Student: The target is a Toprim domain-containing protein from Candidatus Methanosuratincola, possibly just one domain: MRHKKGPKYFYEVIHNISELIEKINENSSLVLVEGENDEIALRLAKLRTPIATFCDSNLPRFEFVDRIARDYADSSVVILFDYDMEGSNAAKRMTVELEEKGVRVERGLRKKLGEILAKEGIRRIEEIPSILSKAEF

The starting design is a 65-residue minibinder: QKESNKELVSAAQFFSQFFIYKYKDLDDDELIEKFEQKLEKNKDLDEDEKKLVMKAFKAVLKARN

Structure prediction before any mutation:
Amino acid sequence: MRHKKGPKYFYEVIHNISELIEKINENSSLVLVEGENDEIALRLAKLRTPIATFCDSNLPRFEFVDRIARDYADSSVVILFDYDMEGSNAAKRMTVELEEKGVRVERGLRKKLGEILAKEGIRRIEEIPSILSKAEF
Amino acid sequence: QKESNKELVSAAQFFSQFFIYKYKDLDDDELIEKFEQKLEKNKDLDEDEKKLVMKAFKAVLKARN
Repeated sequence: MRHKKGPKYFYEVIHNISELIEKINENSSLVLVEGENDEIALRLAKLRTPIATFCDSNLPRFEFVDRIARDYADSSVVILFDYDMEGSNAAKRMTVELEEKGVRVERGLRKKLGEILAKEGIRRIEEIPSILSKAEF
Repeated sequence: QKESNKELVSAAQFFSQFFIYKYKDLDDDELIEKFEQKLEKNKDLDEDEKKLVMKAFKAVLKARN
């Protein structure tokens, strides 16, 4: 048994994630992720907002940030890098750099998603689908 | 009951996307049969809840085409 709680608890967790994803769909112009596996996980969760992947860009962070700032000035962007130490630090740096260039970085939805994932013991965006196995349909 | 069904359907829709991705080599009829077999083994959902989940799965499957 992979969980102490019944499957209906995980239905609530999955629903809460889905609601956050829908708020991102409604309120953001771009989502930034580290790599392709994160994009796959978010698309499975019904994220519709365009995604840019930092690792797949093959650009230094400075040039990646410049590209985003050019195309998304005055737009709302959500950073969904992983919540481990490296990803959190990268998200903080990229937030500062994007805001310096006039991009609005939405922090609340990233924070709320991170709280849900931490409670479930995961810290990577690509691991979100693992919660589905705990629902045991 | 209305709110618990909302959460169930939301979870079923998300799981259905994952299931279809995981078994993407199967055609629609095979996917339906496989999902039905899995759902029949489920001991936590009542028959009305299983009907809702199966309906959500079929809707997700149809929408991908």

How does it sit?

Tutor: It has no dependable placement on the target. Every structure and outcome here comes from prediction, with nothing measured in a lab.

Student: Binder Gln17, in helix 1, has no established partner. Is the Q17M variant worth pursuing for binding?

Tutor: Not for binding, which is predicted to stay about the same. Met17 lies against target Leu44 and Lys46, but the starting sequence remains the working design.

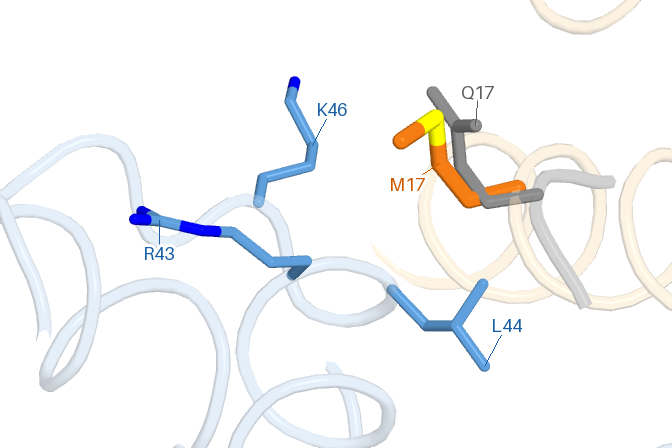
Q17M near target Arg43, Leu44 and Lys46, with the old side chain gray, the new one orange and target residues blue. Here and below, any dashes link polar atoms that lie close in one sampled model; the text follows the consensus of the predictions, so the two can differ.

Student: A11P/D44E/L45P changes helix 1 and a loop, neither yet placed. Is it an improvement?

Tutor: No, a predicted step backward, still without a settled pose. Proline may disrupt the helix, though the changes can't be separated.

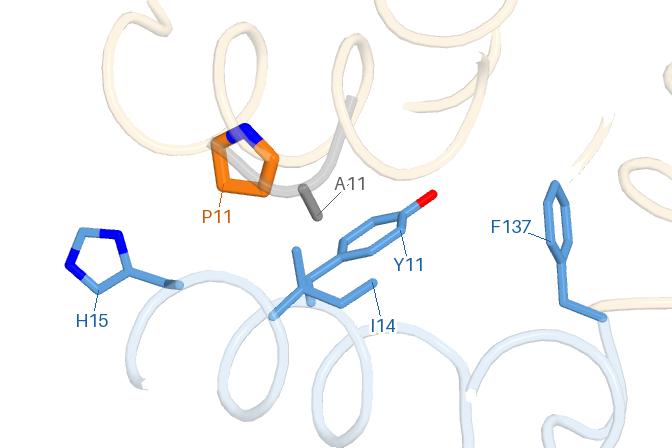
A11P near target Tyr11, Ile14, His15 and Phe137.

Student: Binder Tyr21, in helix 1, also lacks known contacts. What does Y21M do to target engagement?

Tutor: Probably no change. Trading the ring for a flexible chain leaves the modelled placement uncertain.

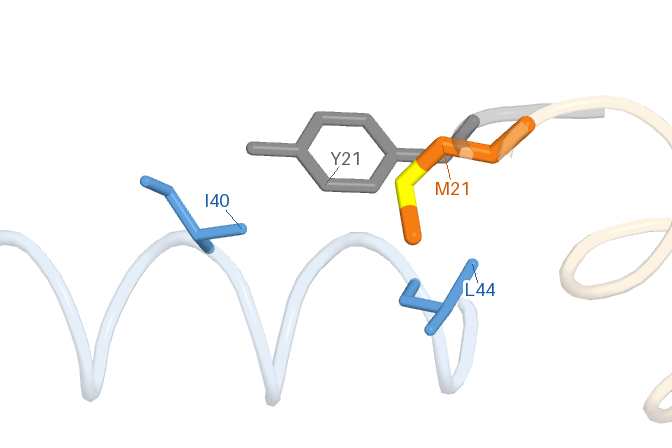
Y21M near target Ile40 and Leu44.

Student: S10N/A11M/L45F enlarges unplaced residues in helix 1 and the loop. Is it predicted to beat the working design?

Tutor: No, it does worse. No clear pose emerges, so contacts can't explain why.

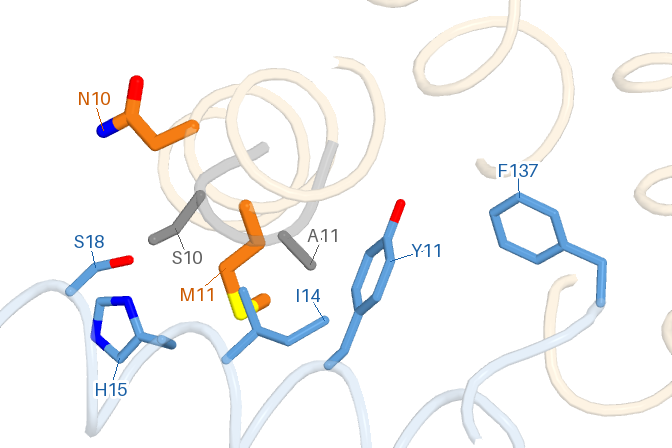
A11M and S10N near target Tyr11, Ile14, His15 and Ser18.

Student: A12V/F18Y/L39E alters helices 1 and 2, again without known partners. Does binding rise?

Tutor: No, predicted binding falls, and the binder stays unplaced. Swapping leucine for a charge might unsettle its fold, but that is a guess.

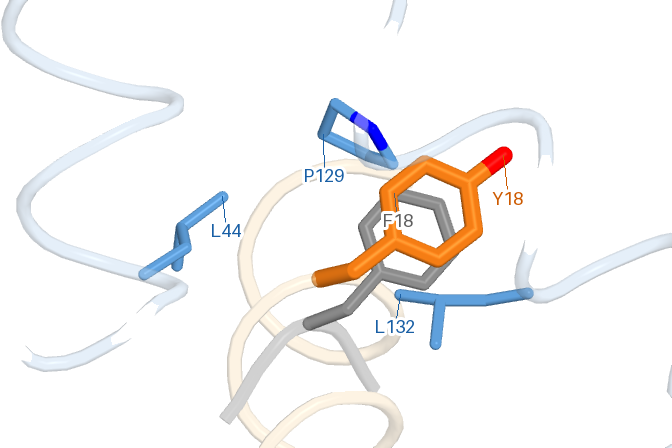
F18Y near target Leu44, Pro129 and Leu132.

Student: Is L8G/Q17K/L45M, at unplaced helix 1 and loop positions, worth pursuing?

Tutor: No, it is expected to bind worse, with no reliable pose. Glycine tends to loosen helices, which could contribute.

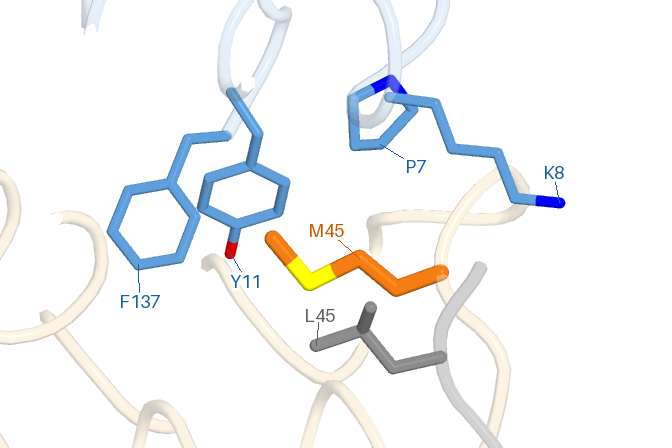
L45M near target Pro7, Lys8, Tyr11 and Phe137.

Student: Binder Asp44, in the loop, has no defined contact. Is D44Y an improvement?

Tutor: Yes, a large predicted improvement, and the binder now has a defined pose. Tyr44 rests against target Pro7 and Glu136 and hydrogen-bonds to the latter. The ring probably supplies packing surface that aspartate and glutamate lack, while removing a charge that could repel that glutamate. This becomes the working design.

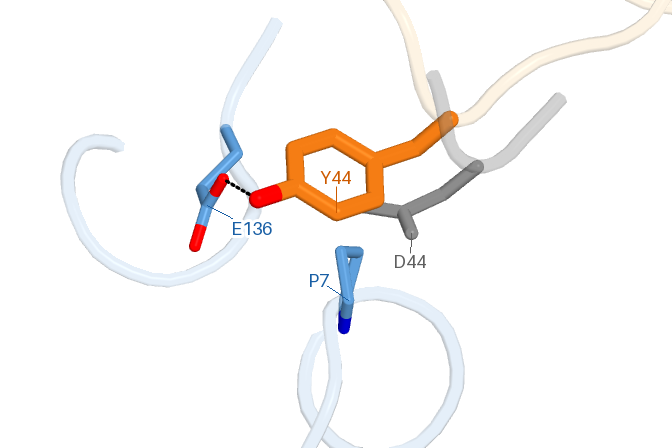
D44Y near target Pro7 and Glu136.

Student: In helix 1, Gln13 grazes target Lys46, and Gln17 meets target Leu44. Phe14 contacts target Ile14, Leu44, Ala45, Ile128, Pro129 and Leu132. What follows from Q13E/F14L/Q17N?

Tutor: Probably stronger engagement, so all three carry forward. Glu13 forms a salt bridge with target Lys46, and Asn17 adds a hydrogen bond to the backbone of target Leu44. Leu14 sits among target Ile14, Ser18, Ala45, Lys46 and Leu132. Binder Phe15 shifts from target Leu132 toward Ser133 and Ala135, while binder Tyr44 loses target Glu136. The new polar pairings plausibly help, but no change can claim the gain alone.

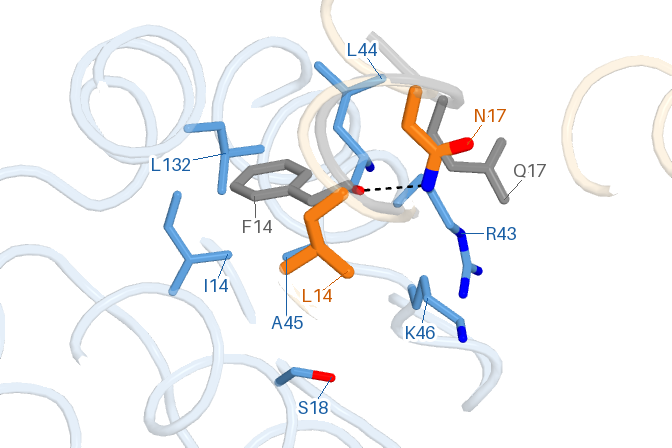
F14L and Q17N near target Ile14, Ser18, Leu44, Ala45, Lys46 and Leu132.

Student: Binder Ala11 nestles against target Tyr11, Ile14 and Phe137. Is A11M predicted to improve on the working design?

Tutor: No, it is far worse, and the defined pose disappears. This change stands alone, so the likely lesson is that the space fits a methyl group and little more.

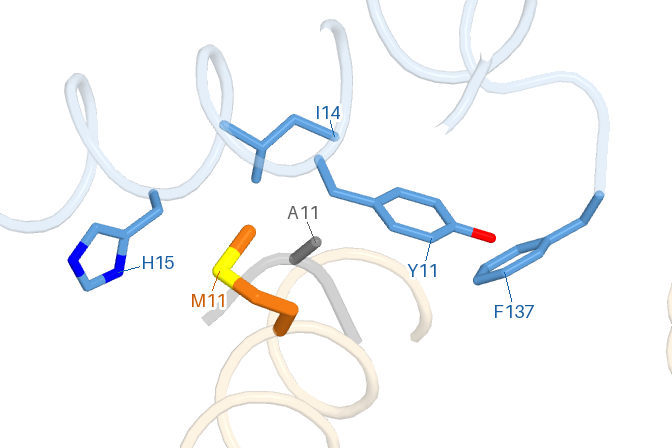
A11M near target Tyr11, Ile14, His15 and Phe137.

Student: A11L/E13M/F18I changes that alanine, the glutamate paired with target Lys46, and the ring lying on target Pro129, Leu132 and Ser133. Does binding rise?

Tutor: No, predicted binding falls steeply and the placement is lost. Crowding at binder position 11 could suffice, though the charge and ring are gone too.

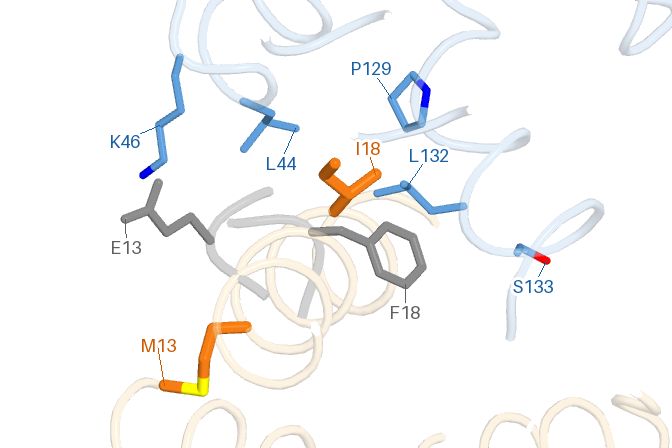
F18I and E13M near target Lys46, Pro129, Leu132 and Ser133.

Student: Binder Ser4 has no lasting partner. Glu7 touches target Tyr11, His15 and the similarly charged Glu12, and Phe18 covers target Pro129, Leu132 and Ser133. Is S4E/E7N/F18Y worth pursuing?

Tutor: Yes, it is predicted to bind better and becomes the working design. Glu4 makes a salt bridge with target Lys8, which binder Tyr44 now touches too. Asn7 and Tyr18 keep their predecessors' neighbors. Gaining an attraction and removing a repulsion may explain it. F18Y also appeared in an earlier losing variant, so its own contribution is unknown.

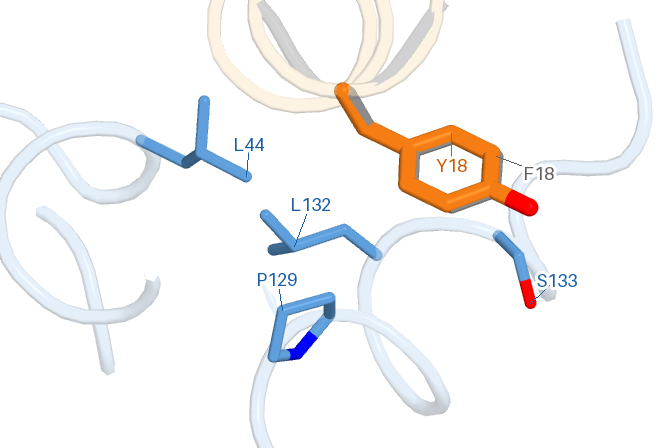
F18Y near target Leu44, Pro129, Leu132 and Ser133.

Student: Binder Ser10 hydrogen-bonds to target His15. Phe15 lies on target Ser133, Ala135 and Phe137, and Leu39, in helix 2, just brushes that phenylalanine. Is S10T/F15L/L39H an improvement?

Tutor: No, a big predicted step backward. Thr10 touches target His15 without the hydrogen bond, Leu15 reaches only target Leu132, and His39 finds no steady partner. Binder Leu8 and Ala11 lose target Phe137, although binder Asn42 gains it. Binder Glu49 replaces Glu4 at target Lys8. The lost bond and rearranged packing are plausible causes.

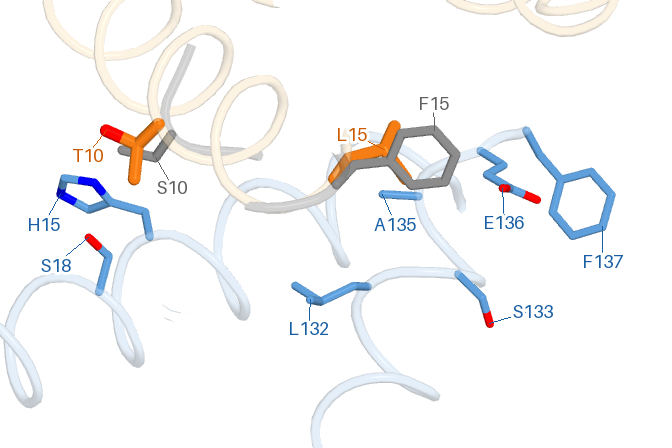
F15L and S10T near target His15, Leu132, Ser133, Ala135 and Phe137.

Student: Binder Ala59, in helix 3, makes no consistent target contact. What would A59E do to engagement?

Tutor: Probably nothing, so it isn't kept. Glu59 also stays clear of the target. Binder Tyr18 loses target Pro129, at no evident cost.

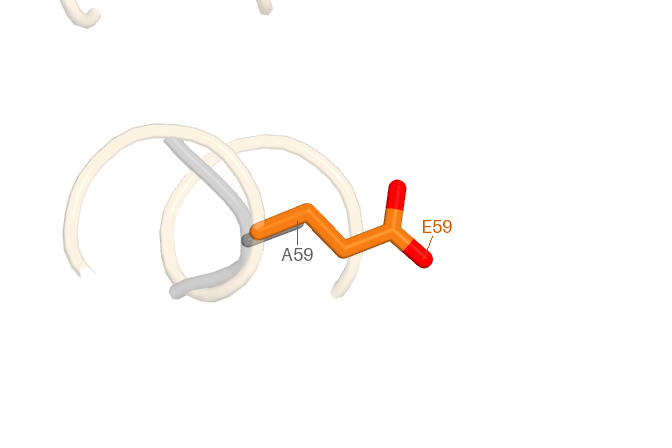
A59E, with no target residue near enough to draw.

Student: Binder Asn7 meets target Tyr11, Glu12 and His15. Leu14 fills the patch around target Ile14, Ala45 and Leu132, and Asn17 bonds to the backbone of target Leu44. Is N7L/L14R/N17A predicted to be better?

Tutor: No, much worse. Leu7 retains only target His15, which binder Lys6 and Ser10 lose, and Ala17 can't make the backbone bond. Arg14 hydrogen-bonds to target Ser18, but puts a positive charge on a largely greasy patch beside target Lys46, probably a poor trade.

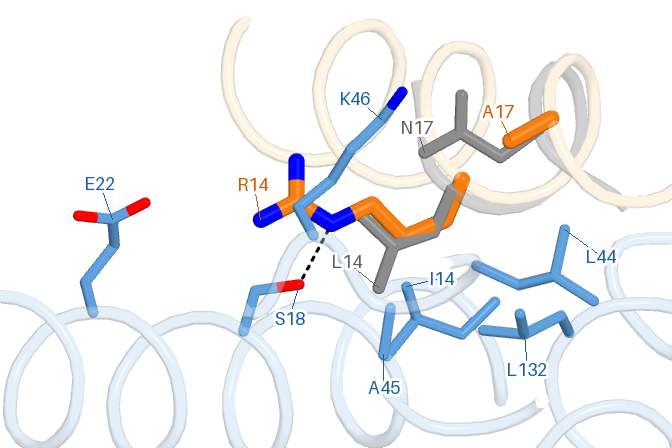
L14R and N17A near target Ile14, Ser18, Leu44, Lys46 and Leu132.

Student: L14I/N42Y/V53A changes that leucine, the loop asparagine bonded to the backbone of target Glu136, and the helix 3 valine against target Phe137. Does binding rise?

Tutor: No, it drops sharply in the prediction. Ile14 and Ala53 keep the same partners. Tyr42 gives up the backbone bond, instead hydrogen-bonding to target Tyr11 and touching target Pro7, Glu136 and Phe137. Binder Phe35 gains target Phe137 as binder Ala11 loses it, and binder Glu49 again takes over target Lys8. The fit may be disturbed, but the contacts don't clearly explain so large a fall.

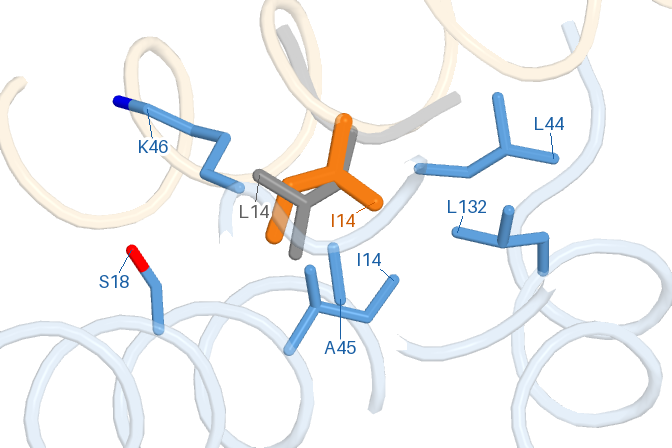
L14I near target Ile14, Ser18, Ala45, Lys46 and Leu132.

Student: Binder Asn7 sits by target Tyr11, Glu12 and His15, while Phe15 and Tyr18 cover the target between Pro129 and Phe137. Is N7R/F15N/Y18H worth pursuing?

Tutor: No, it is expected to bind far worse. Arg7 loses target Tyr11 and forms no salt bridge with target Glu12. Asn15 bonds to the backbone of target Leu132, but His18 loses that leucine. Binder Glu4 and Tyr44 both leave target Lys8. Smaller polar groups probably cover this surface less well than the original rings.

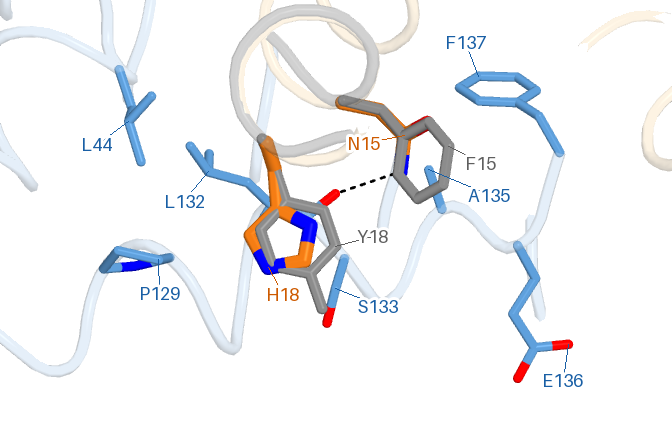
F15N and Y18H near target Pro129, Leu132, Ser133, Ala135 and Phe137.

Student: Binder Ala11 is tucked against target Tyr11, Ile14 and Phe137, Leu39 skims the last, and Tyr44 rests on target Pro7 and Lys8. Is A11D/L39V/Y44R an improvement?

Tutor: No, a major predicted setback, leaving no trustworthy pose. Aspartate would bury a charge among hydrophobic neighbors, and arginine would face a lysine. Either could be responsible.

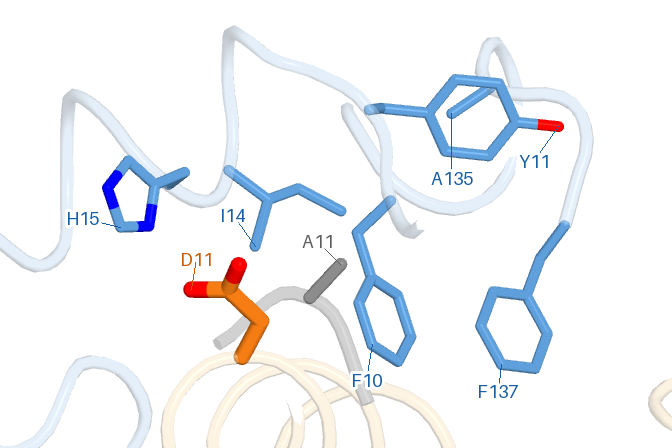
A11D near target Tyr11, Ile14, His15 and Phe137.

Student: A11L/Y21R/K38N changes the same alanine, the tyrosine on target Ile40 and Leu44, and the helix 2 lysine on target Phe137. What happens to engagement?

Tutor: Probably much weaker engagement, with the pose undefined again. That fits crowding at binder position 11, though the other changes may contribute.

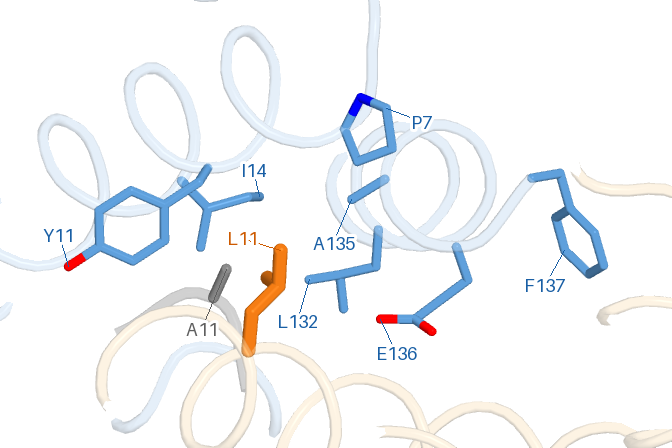
A11L near target Tyr11, Ile14, Leu132 and Phe137.

Student: Which design is best overall?

Tutor: The one carrying S4E/E7N/Q13E/F14L/Q17N/F18Y/D44Y, with a confidently modelled interface and far better predicted binding than the start: QKEENKNLVSAAELFSNYFIYKYKDLDDDELIEKFEQKLEKNKYLDEDEKKLVMKAFKAVLKARN

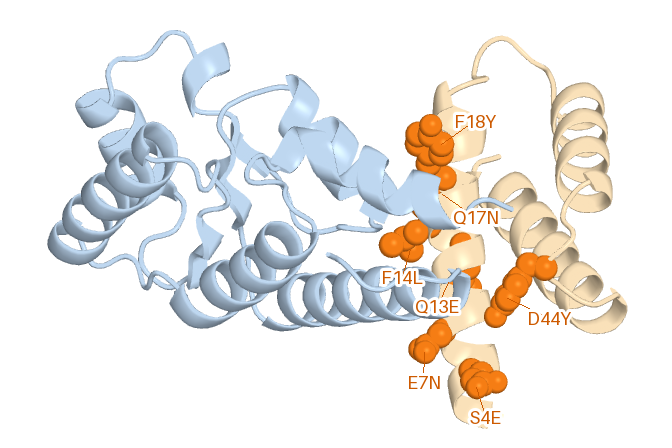
The final complex, with the target pale blue, the binder pale orange and side chains changed from the start as orange spheres.

Student: So what does this target want from a binder?

Tutor: The predictions favor helix 1 as the main contact, backed by the loop. The clearest evidence supports tyrosine at binder position 44, beside target Pro7, and a small residue at binder position 11. Every variant replacing that alanine did worse.

The rest is inferred from contacts and combined changes. On the binder, the predictions favor leucine at 14 and aromatic rings at 15 and 18 over the patch around target Leu132, plus close packing around target Phe137 from positions including 8, 12, 45 and 53. They favor glutamates at 4 and 13, facing target Lys8 and Lys46, and a neutral residue at 7, beside target Glu12. Binder Ser10, Asn17 and Asn42 supply hydrogen bonds to target His15 and the backbones of target Leu44 and Glu136.

Avoid bulk at binder position 11, charges on the hydrophobic patches, and giving up those rings or hydrogen bonds.